User: What surface does this minibinder cover on its target, a LigB family dioxygenase from Gammaproteobacteria?

Target sequence: MVMLSECFTCKDNITSLTRMPALFLGHGSPMNVLDDNDYTHAWQRLGEALPRPQAIVAVSAHRYTRGTGVTAMERPQTLHDFGGFPQALYDTHYPAPGSPALAQRLVELLAPVPVALDKEAWGFDHGSWGVLIKMYPNADIPMVQLSVDSTKPAAWHFEVGRKLTTLRDEGGALSSPTPDHYLPLLYVLGAWDGKESITIPTDGIQMGSLSMFSVQVG

Starting binder: MSEEEKRRRRTESTIEFIDELMELLLKVADEAAEENPESPRQIFRIMFILIDKLKEIYSDNPEIQEVLEKRRERVKKRREENEERRRQ

Predicted structure:
Amino acid sequence: MVMLSECFTCKDNITSLTRMPALFLGHGSPMNVLDDNDYTHAWQRLGEALPRPQAIVAVSAHRYTRGTGVTAMERPQTLHDFGGFPQALYDTHYPAPGSPALAQRLVELLAPVPVALDKEAWGFDHGSWGVLIKMYPNADIPMVQLSVDSTKPAAWHFEVGRKLTTLRDEGGALSSPTPDHYLPLLYVLGAWDGKESITIPTDGIQMGSLSMFSVQVG
Amino acid sequence: MSEEEKRRRRTESTIEFIDELMELLLKVADEAAEENPESPRQIFRIMFILIDKLKEIYSDNPEIQEVLEKRRERVKKRREENEERRRQ
């Protein structure tokens, strides 16, 4: 998903801007970070073709716990939240800046849903950075990562996604990577206005049960 | 708790999730039909893709396979009903 308008305070609406896309991106194997294949080429082309976001909100099912949290630090760490892969993968970093201001904006936007600001413990998991390293290899677009509340029903997640639609008008892209859970897709479909086109930039299976399925709204 | 009890609980949770997800998407398709007749087609397309991916992921779980197949048939029927309304 999503990028942020650089000015929460000076909204450049609209008359000359397009609404930013919302993306559900199956990331497949962590090895896609190092590999060159049809899927990584599709991600590269997607990053080249889309309007460049001012910031990215990444919804991650890799933190699937009670409550909703968002990364709020200036420089979130790169998490190597996988095992049994070559050292080159653990040596890879995606040093995209965080955005404490966007994290605070999300607290306000998602109210009355309680959102905890995480300033120290979390970071960008490989579900997010593993795709973004191909889409935006310079790691120069500010990001925050939003967790998925494991205690909430599907309709609740869809409604949170609906609240995030405002960021799409403010230059924010919504990204929902997933290997094994489709709850992040509900954030993307919630951000859909019912009229925009929906496309499937990638689809397939990688490493058996891993999905490369993706959805683009807008 | 035993490993078998853990597996059973995971199966039950997965089925609950599948049922919630599919019912939500059907409601989204129904609501979208009033706005744009093409929108339900896009939702139905996504639902079939999700069912197929879930059948692959849970290929070794017959309970989940049965739920997914029932969901596929329900989506097919709703799509047919939507197509009939569009022709009228």
């Amino acid at each position: 998903m999503v990028m942020l308008s650089e000015c929460f305070t000076c909204k450049d609406n609209i008359t000359s801007l397009t609404r930013m896309p919302a993306l559900f991106l199956g990331h497949g194997s962590p090895m896609n970070v190092l590999d060159d294949n049809d899927y990584t080429h599709a991600w590269q082309r997607l990053g080249e073709a889309l309007p460049r976001p001012q910031a990215i909100v990444a919804v991650s099912a890799h933190r699937y716990t009670r409550g909703t949290g968002v990364t709020a630090m200036e420089r979130p760490q790169t998490l190597h939240d996988f095992g049994g892969f070559p050292q080159a993968l653990y040596d890879t970093h995606y040093p995209a800046p965080g955005s404490p201001a966007l994290a605070q904006r999300l607290v306000e936007l998602l109210a009355p849903v309680p959102v905890a600001l995480d300033k120290e413990a979390w970071g960008f998991d490989h579900g997010s950075w593993g795709v973004l390293i191909k889409m935006y290899p310079n790691a120069d677009i500010p990001m925050v990562q939003l967790s998925v509340d494991s205690t909430k029903p599907a309709a609740w997640h869809f409604e949170v996604g609906r609240k995030l639609t405002t960021l799409r008008d403010e230059g924010g892209a919504l990204s929902s990577p997933t290997p094994d859970h489709y709850l992040p897709l509900l954030y993307v479909l919630g951000a859909w206005d019912g009229k925009e086109s929906i496309t499937i930039p990638t689809d397939g299976i990688q490493m058996g049960s891993l999905s490369m399925f993706s959805v683009q709204v807008g | 708790m035993s490993e078998e009890e853990k597996r059973r609980r995971r199966t039950e949770s997965t089925i609950e999730f599948i049922d919630e997800l599919m019912e939500l998407l059907l409601k989204v398709a129904d609501e979208a039909a009033e706005e744009n007749p093409e929108s339900p087609r896009q939702i139905f397309r996504i639902m079939f893709i999700l069912i197929d991916k879930l059948k692959e992921i849970y290929s070794d779980n017959p309970e989940i396979q049965e739920v997914l197949e029932k969901r596929r048939e329900r989506v097919k029927k709703r799509r047919e009903e939507n197509e009939e309304r569009r022709r009228q």

Advisor: It covers a largely hydrophobic patch, with its first helix on the target's A154, F158 and L186, and its second running from target W192 and I198 to F213 and Y182. The structures and effects described here come from a computational model, so they are plausible predictions that no experiment has checked.

User: With the starting binder as the baseline, what does V28H/I43V/I49E do?

Advisor: V28, I43 and I49 rest on the target's F158, W192 and F213, respectively. The mutant scores below the baseline, with no reliable placement on the target. Polar groups beside aromatic rings and a shorter residue 43 could all weaken packing.

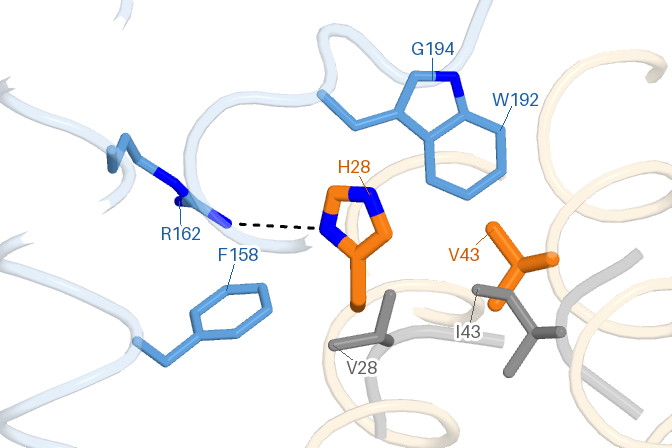
V28H and I43V near target F158 and W192, with old side chains gray, new ones orange and target residues blue. Dashes in these pictures mark polar contacts in a single prediction; a bond that most other predictions lack is treated as absent in the text.

User: What about L50T?

Advisor: L50 lies against target Y182, L185 and F213. The prediction is essentially unchanged, so the baseline stays. Threonine retains only Y182, while binder K53 picks up target I205. Leucine's full reach seems dispensable.

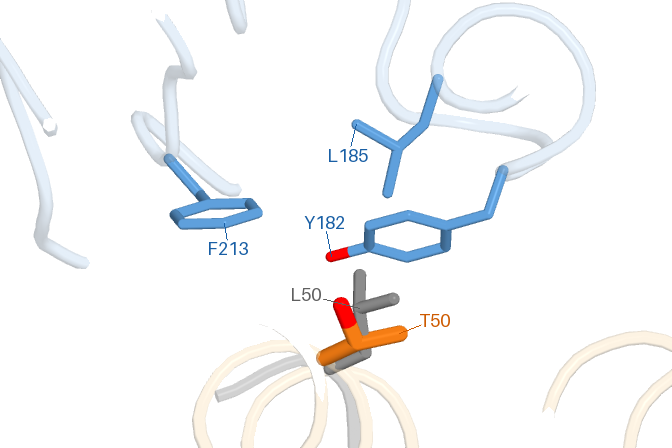
L50T with target Y182, L185 and F213.

User: And S39N/Q42N?

Advisor: S39 touches target W192 and hydrogen-bonds to the G194 backbone; Q42 contacts target I198 and bonds to its backbone. The pair brings a large predicted gain and becomes the baseline.

N39 now bonds to the backbone of target E196 and I198 and lies against W192 and S197, while N42 preserves the I198 contacts. Binder E20 and A33 add backbone bonds to target A154 and G194, respectively. Asparagine's short amide can both donate and accept hydrogen bonds, which probably suits this loop, though neither mutation is tested alone.

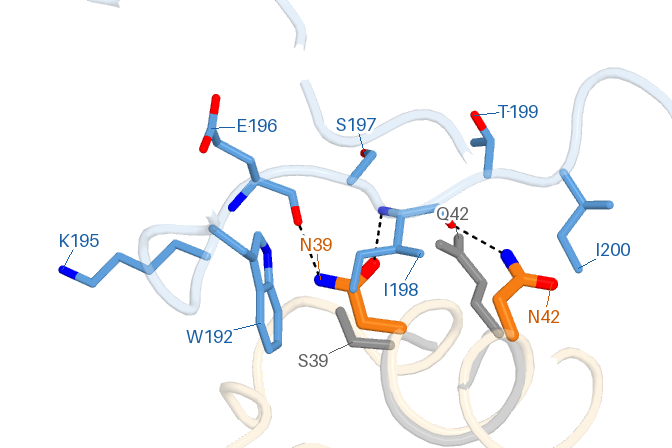
S39N/Q42N beside target W192, E196, S197 and I198, with the old binder overlaid on the new pose.

User: How does I49M/K53A fare?

Advisor: I49 sits on target I200, D203 and F213, and K53 on target Y182 and S211. This mutant is expected to hurt badly. Methionine keeps the same partners, but alanine loses S211, and binder A33's bond to target G194 disappears. A gap at 53 or a more flexible chain at 49 may be responsible.

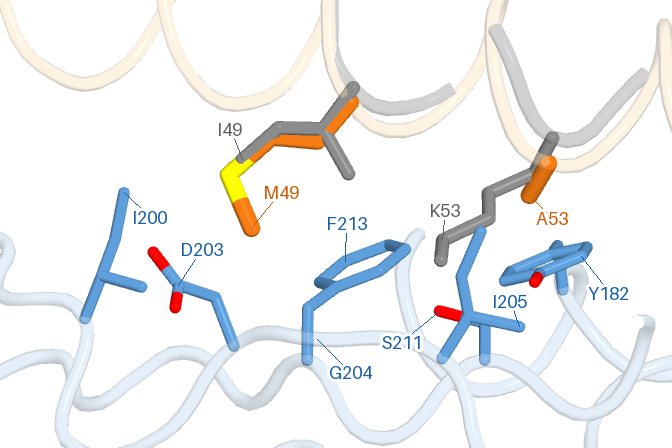
I49M/K53A with target Y182, I200, D203, S211 and F213.

User: What happens with A33L/N39D/L54K?

Advisor: A33 and N39 bond to the target loop spanning G194 to I198, and L54 leans on target Y182. The combination is predicted to destabilize the complex severely, and no dependable pose emerges. Aspartate cannot donate hydrogen bonds to backbone carbonyls as asparagine does, a plausible cause, although bulk at 33 or charge at 54 could also matter.

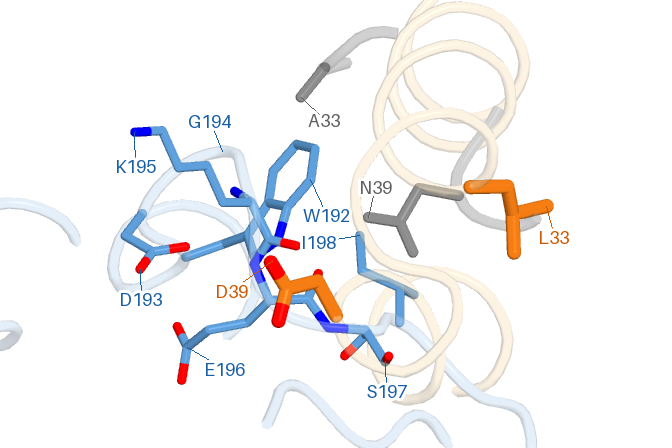
A33L and N39D near target G194, E196 and I198, with the mutant overlaid on the earlier pose.

User: And V28N/E56L?

Advisor: V28 nestles against target F158 and W192, while E56 only grazes target I205 and S209. The mutant comes out far behind in the prediction, with its position on the target uncertain. Given how little E56 touches, the likelier culprit is a polar amide beside the aromatic rings.

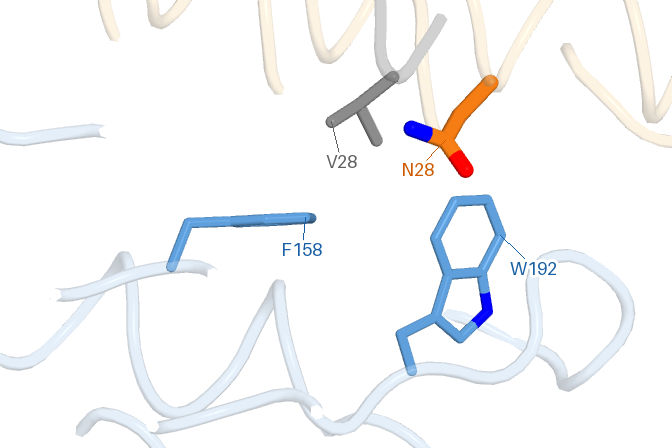
V28N with target F158 and W192.

User: What does L24K/E35K do?

Advisor: L24 presses on target F158 and L186, and E35 brushes target K195. The result is a predicted loss. The binder adopts a different pose, with K24 just skimming target F158, R162 and W192, and K35 making no lasting contact. Lysine probably suits the hydrophobic site poorly, and both new charges are near positive target residues.

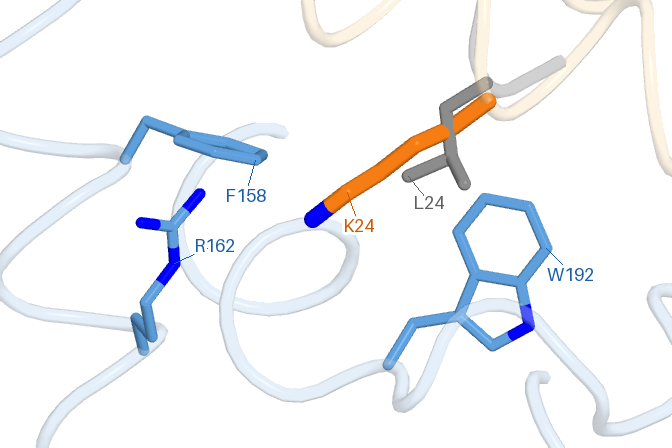
L24K near target F158, R162 and W192, with the old binder overlaid on the new pose.

User: How about K53E/I57K?

Advisor: K53 contacts target Y182 and S211, and I57 lightly touches Y182. The mutant scores above the baseline and replaces it. E53 hydrogen-bonds to target Y182 and S211 and rests on I205, while K57 just reaches target D180. A carboxylate is a good partner for hydroxyls, which may outweigh the like charge of nearby target D203, but K57 could share the credit.

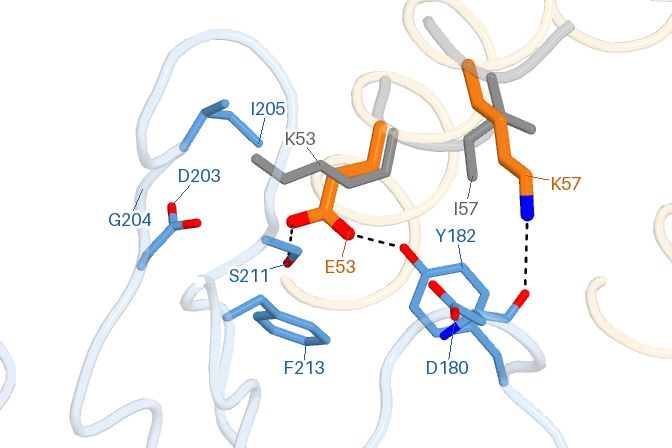
K53E/I57K with target D180, Y182, D203, I205 and S211.

User: What about A33V alone?

Advisor: A33 touches target K195 and makes a backbone bond to G194. The mutant scores level with the baseline and is not kept. Valine retains K195 but loses the bond, suggesting that this bond is not essential.

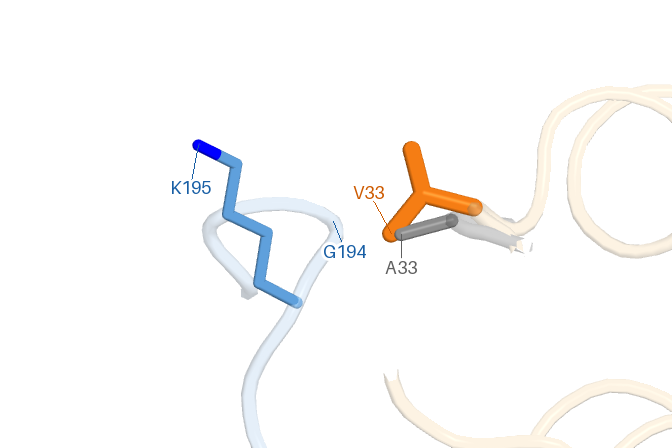
A33V with target G194 and K195.

User: And L24V/E53M?

Advisor: L24 covers target A154, F158 and L186, while E53 bonds to target Y182 and S211. There is no clear predicted change, so the baseline stands. V24 trades L186 for A155, and M53 lies against target S211 and F213. Nonpolar packing may substitute for the hydrogen bonds, or the two mutations may offset each other.

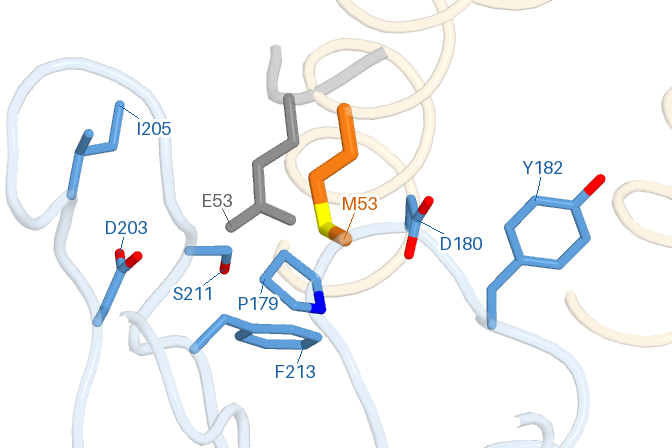
E53M with target Y182, D203, S211 and F213.

User: What does E56I do?

Advisor: E56 has no persistent target contact in this baseline. The mutation is expected to help and is carried forward. I56 settles against target I205, probably turning an idle position into useful hydrophobic contact. That also points toward V28N as the trouble in V28N/E56L, though leucine and isoleucine need not behave alike.

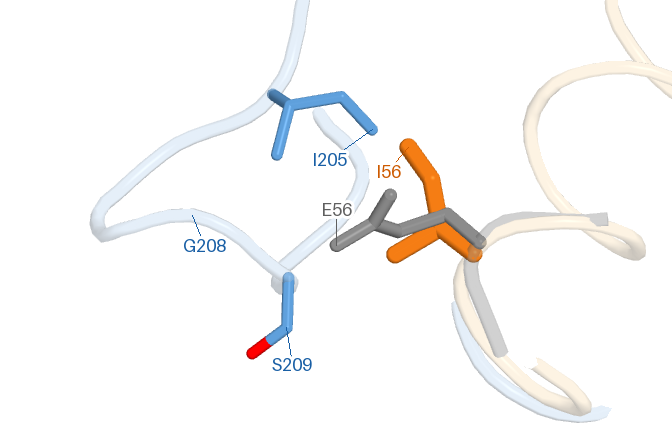
E56I with target I205, G208 and S209.

User: How does E35W/E53W compare?

Advisor: E35 grazes target K195; E53 bonds to target Y182 and S211 and touches I205. The mutant falls behind in the prediction. W35 rests on K195 and W53 on Y182 and S211, but the hydrogen bonds from 53 are gone, as are those from binder A33 and N39 to target G194 and K195. The bulky rings may disturb the fit at either end.

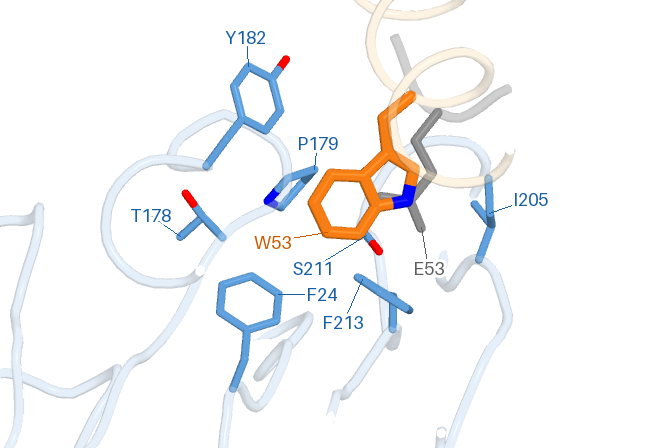
E53W with target P179, Y182, I205 and S211.

User: And V28G/I49L?

Advisor: V28 meets target F158 and W192, and I49 meets target I200, D203 and F213. This pair scores below the baseline. Leucine keeps the same partners, whereas glycine loses F158 and scarcely reaches W192. New contacts, including a salt bridge from binder R45 to target D203, apparently fail to compensate. Glycine likely leaves a hollow and weakens the helix, though leucine's shape could contribute.

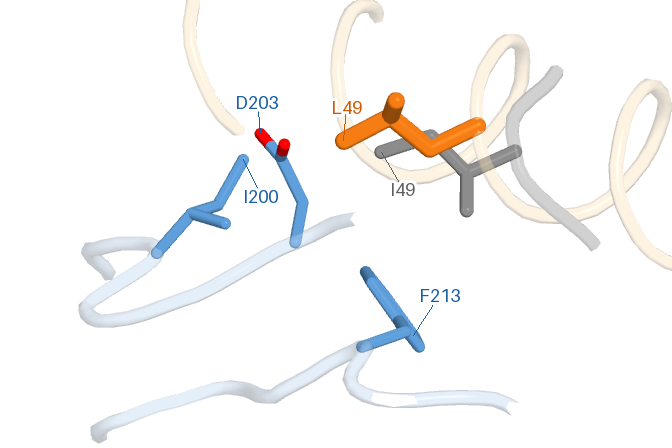
I49L with target I200, D203 and F213.

User: What about E20I?

Advisor: E20 lies against target A154 and hydrogen-bonds to its backbone. The mutation is predicted to destabilize the complex. Isoleucine makes only faint contact with A154, and binder N39's bond to target K195 is also lost. This site probably wants an acceptor for an exposed backbone NH.

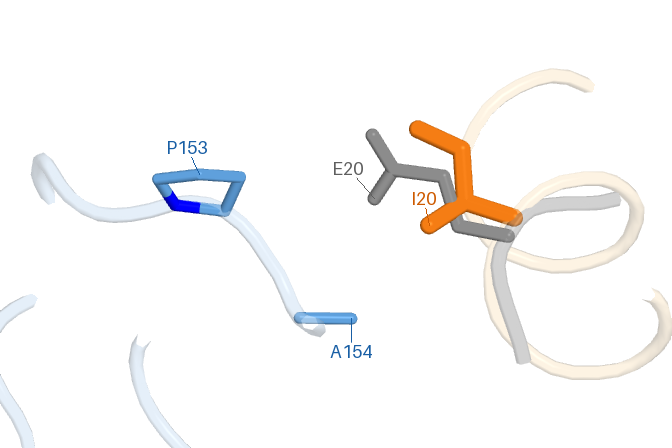
E20I with target P153 and A154.

User: What happens with L50I/Y58H/K70A?

Advisor: L50 contacts target Y182, L185 and F213, while Y58 and K70 have no steady target partners. The mutant comes out ahead in the prediction and becomes the baseline. I50 keeps Y182 and F213, binder L21 gains target Y182, and binder K57 loses a bond to the target D180 backbone. H58 and A70 stay off the interface. The contacts do not explain the gain, and no single mutation can be credited.

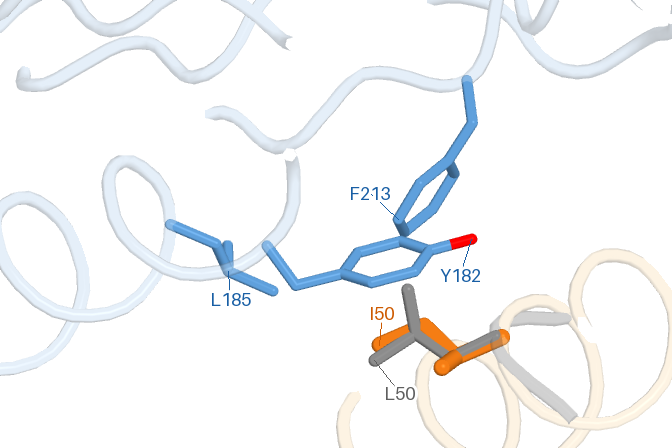
L50I with target Y182, L185 and F213.

User: And L21I/V28I/I50K?

Advisor: L21 rests on target Y182 and L186, V28 on F158 and W192, and I50 on Y182 and F213. The outcome is a large predicted loss. The binder shifts, I21 and K50 lose Y182, and I28 loses W192. K50 forms a salt bridge with target D203, but drawing a charge into this site probably costs more than the bridge returns. The reshaped side chains at 21 and 28 may add to the damage.

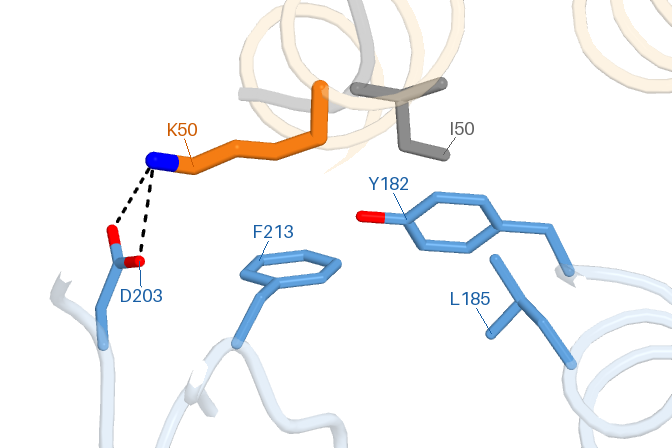
I50K with target Y182, L185, D203 and F213.

User: Which design is best overall?

Advisor: The one carrying S39N/Q42N/L50I/K53E/E56I/I57K/Y58H/K70A, which scores far above the start and has a confidently modelled interface.

Final binder: MSEEEKRRRRTESTIEFIDELMELLLKVADEAAEENPENPRNIFRIMFIIIDELKIKHSDNPEIQEVLEARRERVKKRREENEERRRQ

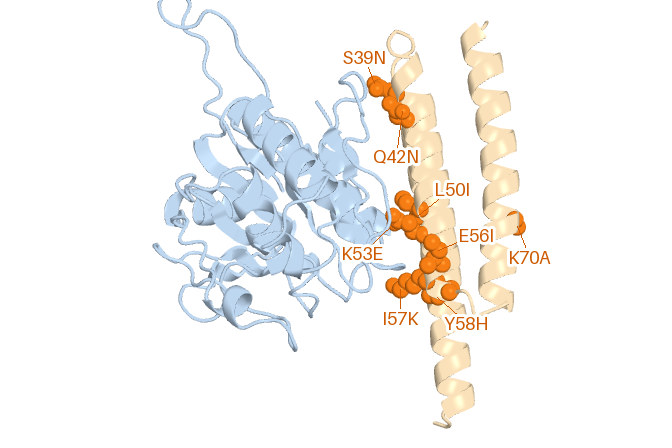
The final complex, with the target pale blue, the binder pale orange and side chains that differ from the start as orange spheres.

User: So what does this target want from a binder?

Advisor: The predictions favor a hydrophobic face with well-placed hydrogen bonds around it. On the binder's first helix, L21, L24 and V28 cover the target's L186, F158 and W192. On the second, isoleucines at 43, 46, 49 and 50 span target W192, I198, I200, F213 and Y182, and I56 extends the face to target I205.

Among polar residues, they favor the N39/N42 pair against the target backbone around I198, and E20 against that of A154. Glutamate at 53, introduced with K57, suits the hydroxyls of target Y182 and S211, though methionine is tolerated alongside L24V.

They disfavor replacing E20 with isoleucine. With less certainty, because these mutations come in combinations, they also disfavor charges at 24, 39, 49 or 50, and alanine or tryptophan at 53. Valine is the safest choice at 28, since every mutant that replaces it is predicted to do worse.